Scientist: A tyrosine on a loop of the target lies against several binder residues at once. The target is an archaeal ribosomal-protein-alanine N-acetyltransferase, and the binder is an 81-residue minibinder.

Target sequence: MIRKAKMQDLEELCRIEKLCFKRERYSKEFIFHLLESPDIYSFVFEENKRIVGSVIISFHRNTARIISIAVHPSHRKKRIGKKLLDSAEEKAKQSNIRSIVLEVSTENKDAVKFYLSNKYKIAGLIKDYYGAGRDAYRMSKKL

Starting binder: MSLVEQLEEVLDRIEEAGEEQGVDEGLLEPLLDELRQQIEEVKNTEDPEERERIARGYLRRARRIARNVAEEGNVLPFLAR

The two are predicted to dock like this:
């Protein structure tokens, strides 16, 4: 079940962050700030009263951007990521935003494949986006 | 000026631009900390060719951040995964 994230989800969100990311992991304090920000919207996939996935999307001026999407490794089900992404896209539509952008490591082939299969396209390549030698694709989808 | 000095100067510009744009310090400070760690990595890289390569890459990233903060007041793309 998809629902809006709440501040009480903080510990569960930290747990998923730890399981899904080895580098540049968001701190508990940073996740707290994301949840408090009025321009940031977060949705969680809840199953058996546990959070097994999350998506964070930001609105800035007239641009929607996917900040993070994560699914618990042990609960990888065929459509959890897509359902989270659909919820983020629906929130953008409700705010009259007609496109979503994101950056993803060119080396993260699974994430690139995931976005491509959901009708995102590669709009550009950004050298050294994450640091020396760590390039990103800019991807976008018209809603 | 050296690449390290250029990196330090750009970091100062990001901090100044973030203040001028009213960027939430809770969002900006993690980015500044990352940049400081990157500067230390450059300083601790002994191979001159590798040191120059990583310094130029980090400088490119830092300049991109500085421009986006100054023009958009937004740091989140650079903290995204």
């Amino acid at each position: 079940m998809i629902r809006k994230a709440k501040m009480q989800d903080l510990e569960e969100l930290c747990r998923i962050e730890k399981l899904c990311f080895k580098r540049e992991r968001y701190s508990k304090e940073f996740i707290f700030h994301l949840l408090e920000s009025p321009d940031i919207y977060s949705f969680v996939f809840e199953e058996n009263k546990r959070i097994v996935g999350s998506v964070i999307i930001s609105f800035h001026r007239n641009t929607a951007r996917i900040i993070s999407i994560a699914v618990h490794p042990s609960h990888r089900k065929k459509r959890i990521g897509k359902k989270l992404l659909d919820s983020a896209e629906e929130k953008a539509k409700q705010s009259n935003i007609r496109s979503i952008v994101l950056e993803v490591s060119t080396e993260n082939k699974d994430a690139v494949k995931f976005y491509l299969s959901n009708k995102y396209k590669i709009a550009g390549l950004i050298k050294d986006y994450y640091g020396a030698g760590r390039d990103a694709y800019r991807m976008s989808k018209k809603l | 000026m050296s690449l390290v000095e250029q990196l330090e100067e750009v970091l100062d510009r990001i901090e100044e631009a973030g203040e001028e744009q009213g960027v939430d310090e809770g969002l900006l400070e993690p980015l500044l900390d990352e940049l400081r760690q990157q500067i230390e990595e450059v300083k601790n890289t002994e191979d001159p060719e590798e040191r120059e390569r990583i310094a130029r890459g980090y400088l490119r990233r830092a300049r991109r951040i500085a421009r986006n903060v100054a023009e958009e007041g937004n740091v989140l793309p650079f903290l995204a995964r």

How do the two fit together?

Colleague: That tyrosine is the target's Y129. The binder's third helix runs along the loop that carries it, the second helix touches the target's F30, and the C-terminal tail reaches in toward the target's Y26 and I67. All structures and binding outcomes here are predicted by computation, and none is measured in a laboratory. Each variant carries one binder mutation and is compared with the incumbent, the best design so far.

Scientist: What does G57L, in the third helix, do?

Colleague: It is about level with the incumbent by the score. Glycine only grazes the target's D128 and A132, whereas leucine rests against A132. However, the binder's I54 loses its hold on that alanine and its R64 leaves the target's I126, so the gain may simply be offset. G57 stays.

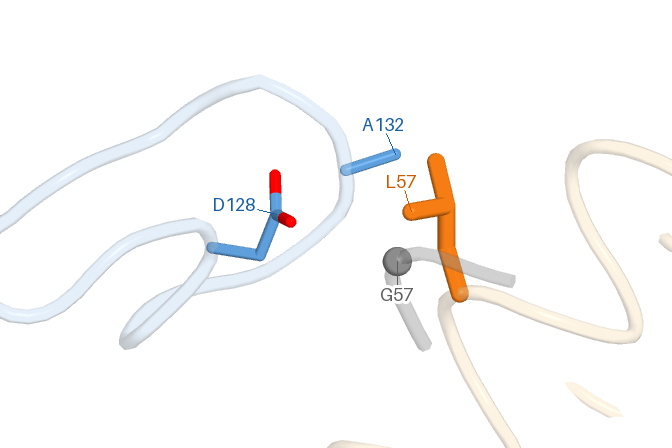
G57L near the target's D128 and A132, with the old side chain in gray, the new one in orange and target residues in blue. Each close-up shows one of several predicted models, with close polar atoms joined by dashes; the text follows the consensus of the predictions, so the two can differ.

Scientist: And R61D, one turn along that helix?

Colleague: The variant is far inferior by the score. The binder's R61 lies against the target's Y129 and Y130 and hydrogen-bonds to the Y129 backbone. With aspartate, no reliable binding arrangement emerges. A short acid probably cannot reach the tyrosines, and it cannot donate that hydrogen bond.

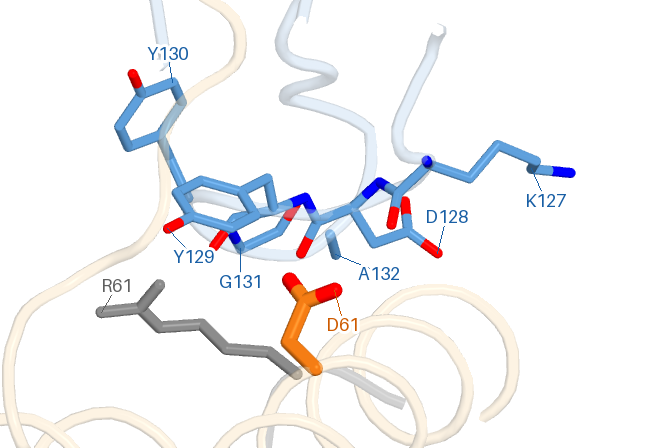
R61D laid onto the earlier design's pose, beside the target's loop from K127 to A132.

Scientist: What about R81V, at the tip of the tail?

Colleague: By the score, this is far inferior. The arginine forms a salt bridge with the target's E17, sits against F21 and Y26, and hydrogen-bonds to the backbones of E24 and I67. The valine variant has no dependable placement on the target, which suggests that the arginine's length and charge anchor the tail.

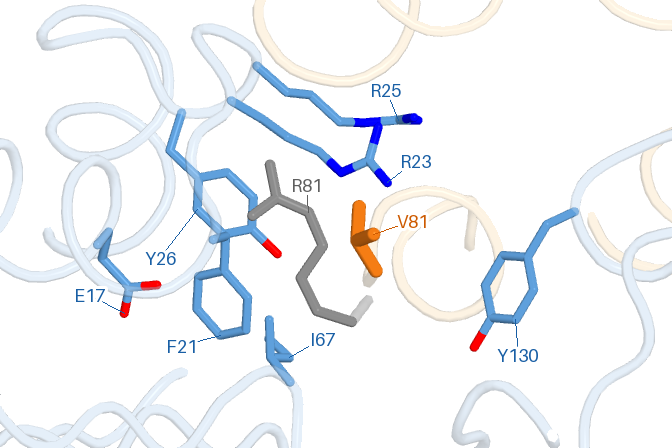
R81V with the target's E17, F21, Y26 and I67.

Scientist: Back in the third helix, how does R64N fare?

Colleague: It is inferior by the score. Arginine stretches across the target's I126 and Y129 and hydrogen-bonds to the backbone of K127, while asparagine only brushes I126. Asparagine can donate hydrogen bonds too, so the likely shortfall is reach.

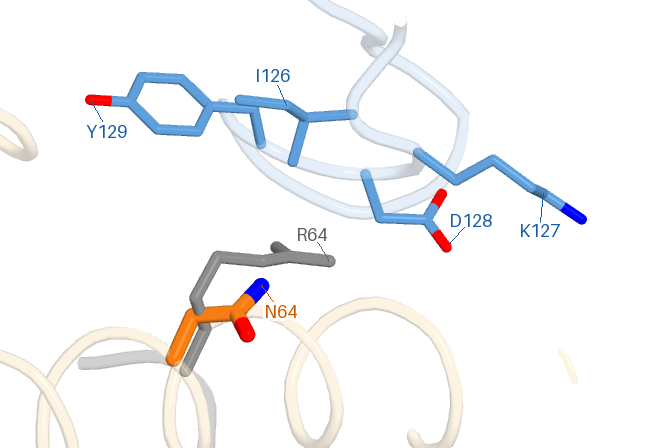
R64N beside the target's I126, K127 and Y129.

Scientist: What happens with R61W?

Colleague: The score rates it far inferior, and the complex cannot be modelled with confidence. Tryptophan offers plenty of surface for the target's Y129 and Y130, but it is broad and rigid. Taken with the aspartate result, this points to a need for a slender, flexible side chain that can lie along the rings and still reach the backbone.

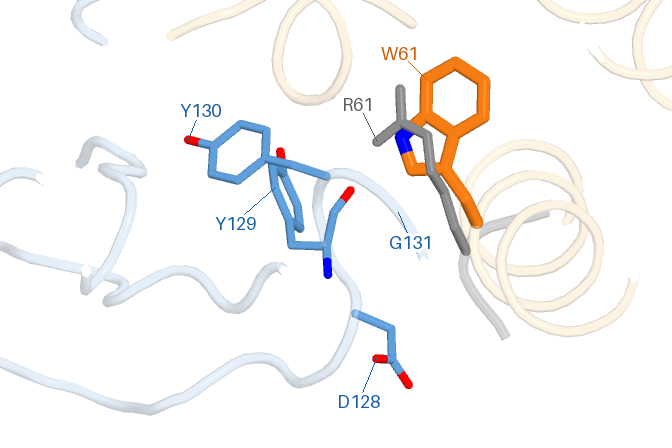
R61W beside the target's Y129, Y130 and G131.

Scientist: And F78R, in the tail?

Colleague: That variant is far inferior by the score. Phenylalanine rests on the target's Y129, and with arginine the binder finds no convincing position. Replacing a nonpolar ring with a charged chain probably spoils the packing around the tyrosine.

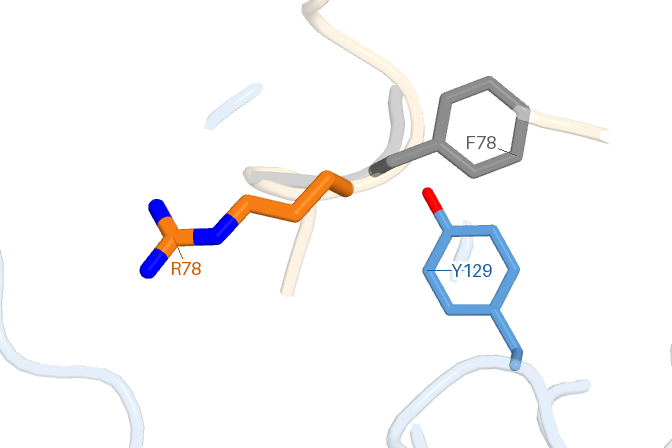
F78R next to the target's Y129.

Scientist: What does L27F do in the second helix?

Colleague: It is far superior by the score and becomes the incumbent. Leucine reaches only the target's F30. Phenylalanine keeps that contact and extends to H33, L34, S37 and I40, and elsewhere the binder's R60 settles against the target's D128. The larger ring appears to cover a mostly nonpolar patch that leucine leaves partly open.

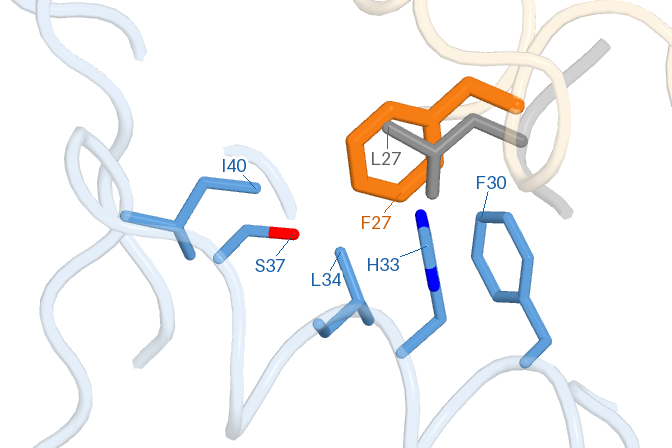
L27F among the target's F30, H33, L34, S37 and I40.

Scientist: With F27 in place, how is P77S in the tail?

Colleague: Far inferior by the score. Like proline, serine touches the target's R65 and makes a backbone hydrogen bond to Y129, and it even adds another bond to that tyrosine. The binder's R60 stops packing against the target's D128, but other contacts appear, so the contacts do not explain a drop this large.

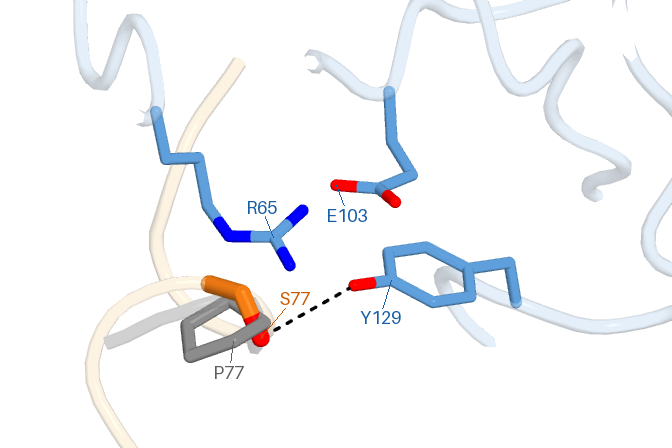
P77S with the target's R65, E103 and Y129.

Scientist: What about I54L, earlier in the third helix?

Colleague: The score finds it roughly equivalent. Isoleucine leans on the target's A132, whereas leucine hardly meets it. Loosening that small nonpolar contact seems to cost little, and I54 remains.

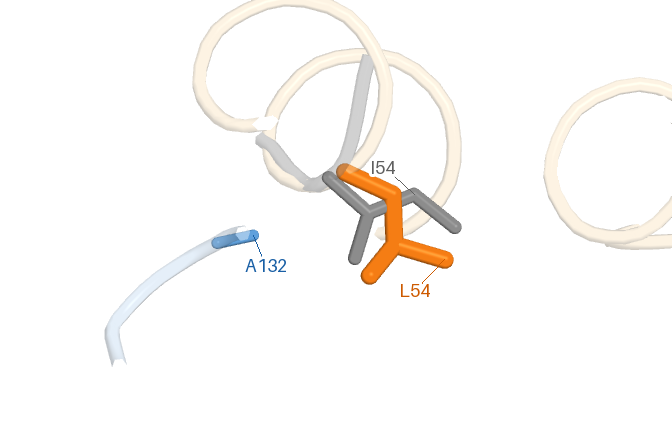
I54L near the target's A132.

Scientist: And I54M at the same position?

Colleague: It too is on a par with the incumbent by the score. Methionine is longer and more flexible, yet it only skims the target's A132. With three nonpolar side chains faring alike, the exact shape here probably matters little. I54 stays.

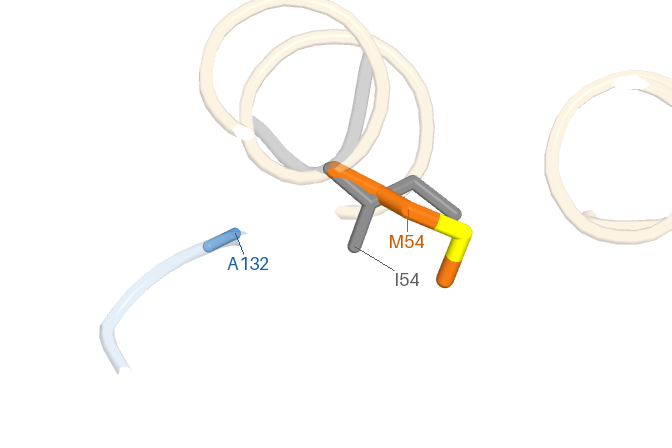
I54M near the target's A132.

Scientist: How about E71L, near the end of the third helix?

Colleague: By the score, it is essentially unchanged. Glutamate and leucine each make only a glancing contact with the target's R61. The glutamate has no steady salt bridge to lose, which may be why removing its charge makes so little difference. E71 is kept.

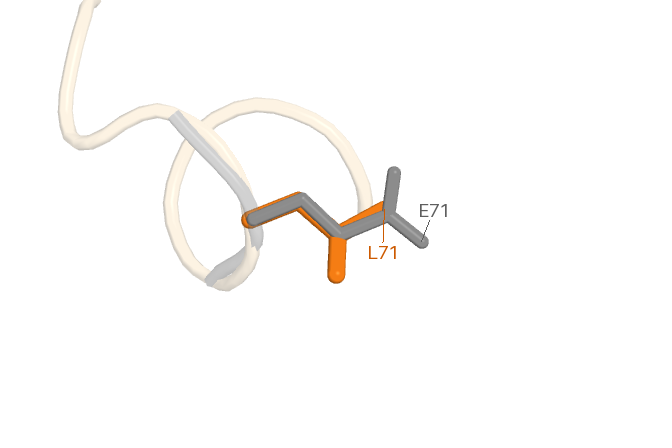
E71L, with no target residue close enough to be drawn.

Scientist: What does R60W do in the middle of that helix?

Colleague: This variant is far inferior by the score. The binder's R60 lies against the target's D128 and forms a salt bridge with it, while tryptophan makes no lasting contact. The binder's R64 also loses its hydrogen bond to the target's K127 backbone. The charge pair may therefore help hold a wider stretch of the loop in place.

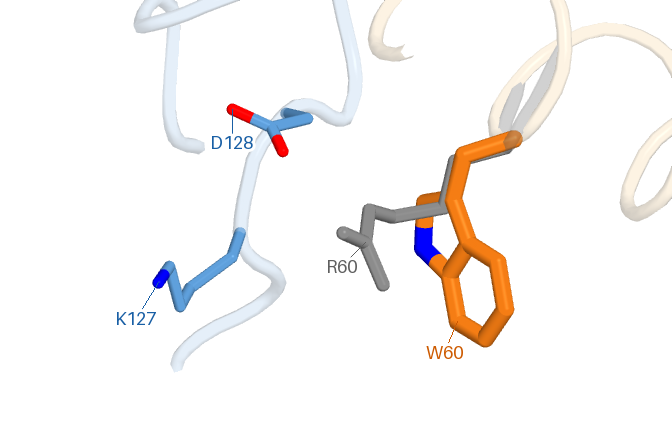
R60W beside the target's K127 and D128.

Scientist: Returning to the tail, what about F78E?

Colleague: The score places it far below the incumbent. Glutamate scarcely meets the target's Y129, where phenylalanine sits snugly. The binder's R64 also shifts, leaving the target's I126 and K127 for a hydrogen bond to the Y129 backbone. Since either charge fares badly at position 78, the nonpolar ring is probably what counts.

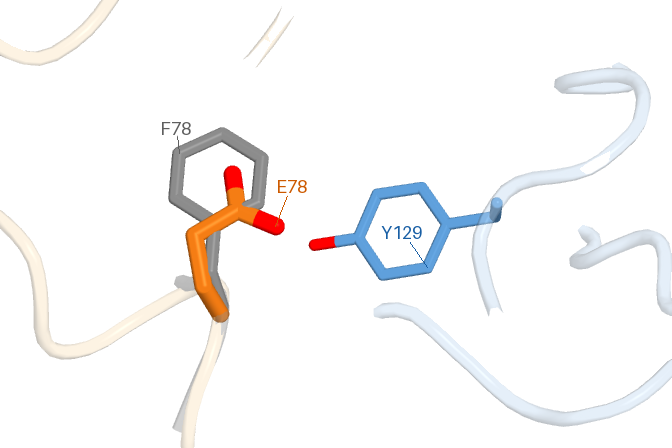
F78E next to the target's Y129.

Scientist: And Y58N, in the third helix?

Colleague: It is superior by the score, so the incumbent now carries both F27 and N58. Tyrosine rests on the target's G131, whereas asparagine hydrogen-bonds to the backbone of A132. The binder's Q38 also gains a bond to the target's Y130 backbone, and the binder's R61 packs against Y129. A smaller polar side chain may let the binder meet the loop's exposed backbone more closely.

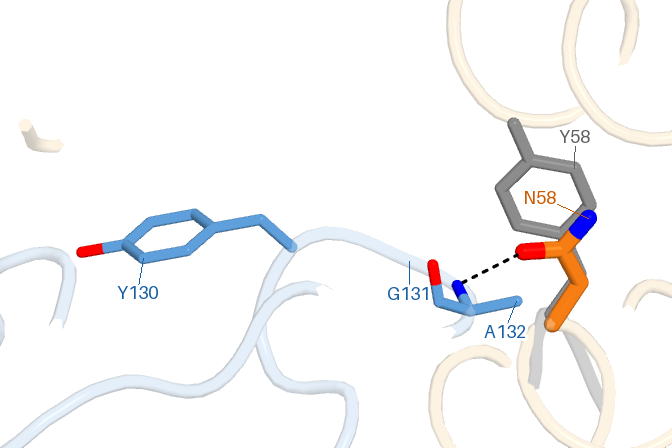
Y58N with the target's Y130, G131 and A132.

Scientist: What happens with E72P, at the end of the third helix?

Colleague: By the score, the variant is far inferior. Glutamate makes a backbone hydrogen bond to the target's H60 and a salt bridge to the target's R61, and proline keeps neither. The binder's N74, L76 and F27 also lose touch with the target's H60, I40 and S37, respectively. Proline removes the charge and tends to disrupt helices, so it may misdirect the tail, but this variant cannot separate the two effects.

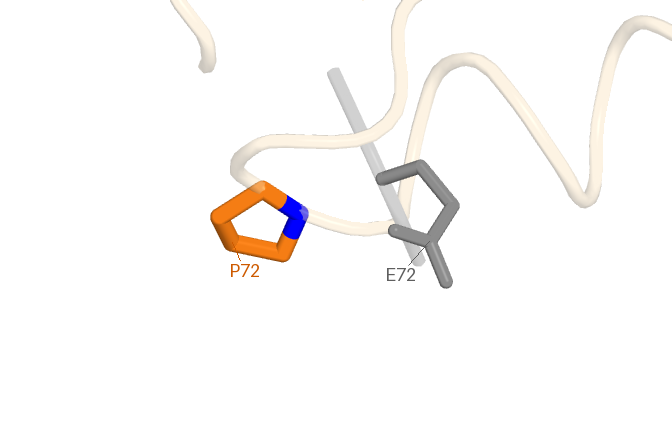
E72P, with the old binder laid onto the new pose and no target residue close enough to be drawn.

Scientist: How does P77A fare in the tail?

Colleague: It is about even with the incumbent by the score, so P77 stays. Alanine preserves the contact with the target's R65 and the backbone bond to Y129, while the binder's L76 picks up the target's L34 and I67. The proline ring thus looks dispensable. Serine's polar hydroxyl may be what this position dislikes, although that variant comes from a different incumbent.

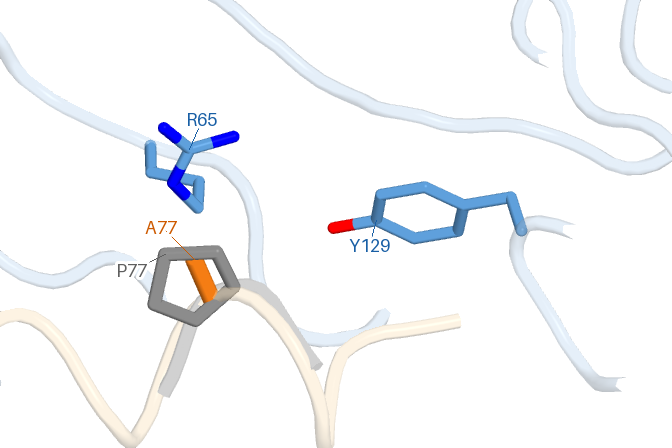
P77A with the target's R65 and Y129.

Scientist: What about R64V in the third helix?

Colleague: That one is far inferior by the score. Valine makes no persistent contact with the target, so the packing on I126 and Y129 and the bond to the K127 backbone all go. As with asparagine, the side chain is probably too short to bridge the gap.

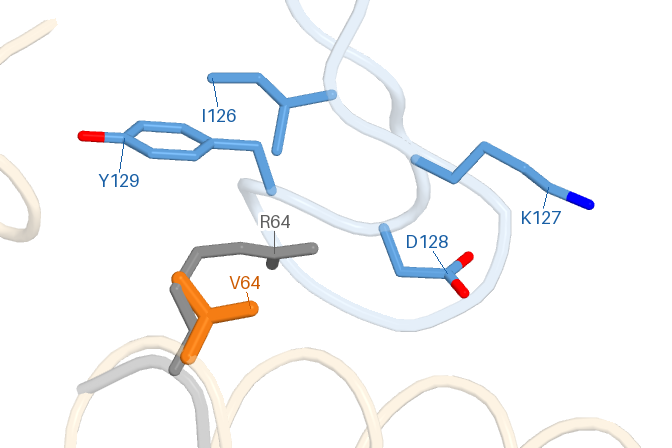
R64V beside the target's I126, K127 and Y129.

Scientist: And N74S, where the tail begins?

Colleague: The score shows no real change. Asparagine lies against the target's H60, and the shorter serine only just reaches it. That contact appears to contribute little, and N74 is retained.

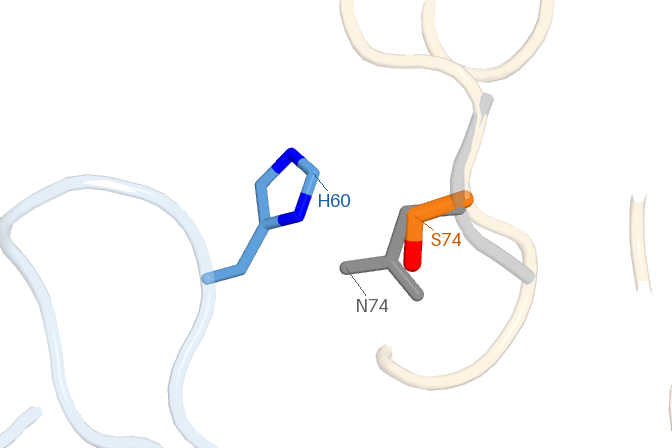
N74S near the target's H60.

Scientist: What does R81I do at the C-terminus?

Colleague: It is far inferior by the score. Isoleucine still sits against the target's F21 and Y26, but it loses the salt bridge to E17, the hydrogen bond to S68 and the backbone pairing with I67. Together with the valine result, this suggests that nonpolar packing alone cannot replace the arginine's polar bonds.

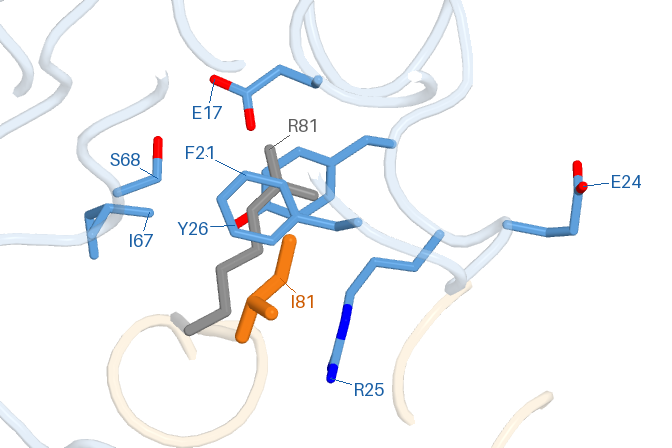
R81I among the target's E17, F21, Y26, I67 and S68.

Scientist: Which design is best overall?

Colleague: The one carrying L27F and Y58N. It is far superior to the start by the score, and its interface is predicted with confidence.

Final binder: MSLVEQLEEVLDRIEEAGEEQGVDEGFLEPLLDELRQQIEEVKNTEDPEERERIARGNLRRARRIARNVAEEGNVLPFLAR

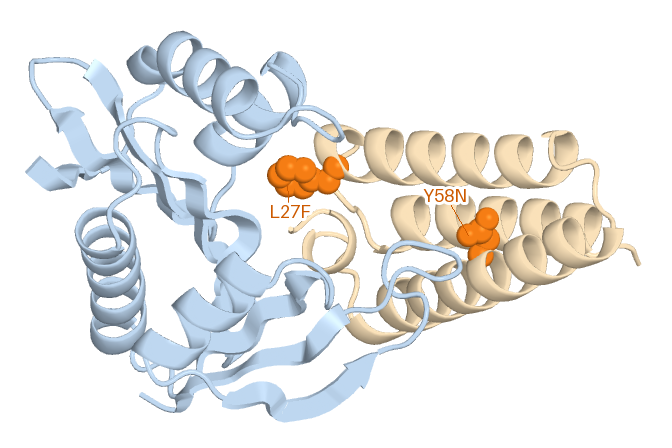
The whole final complex, with the target in pale blue, the binder in pale orange and the side chains that differ from the start as orange spheres.

Scientist: So what does this target want from a binder?

Colleague: Along the target's loop from I126 to A132, the predictions favor three binder arginines: R60 to pair with D128, R61 to lie along Y129 and Y130, and R64 to span I126 and Y129 and reach the K127 backbone. They also favor the binder's F78 against Y129, and asparagine over tyrosine at position 58, where it bonds to the loop's backbone.

Elsewhere, they favor phenylalanine at binder position 27 to cover the patch around the target's F30, L34 and I40, and arginine at 81 to reach the target's E17 past F21 and Y26. The binder's E72 is best kept facing the target's H60 and R61, and position 77 suits a small nonpolar residue, either proline or alanine. Positions 54, 57, 71 and 74 tolerate the substitutions tried, without benefit.

The changes predicted to weaken binding, and so to be avoided, are short side chains at 61, 64 or 81, tryptophan at 60 or 61, a charge at 78, serine at 77 and proline at 72.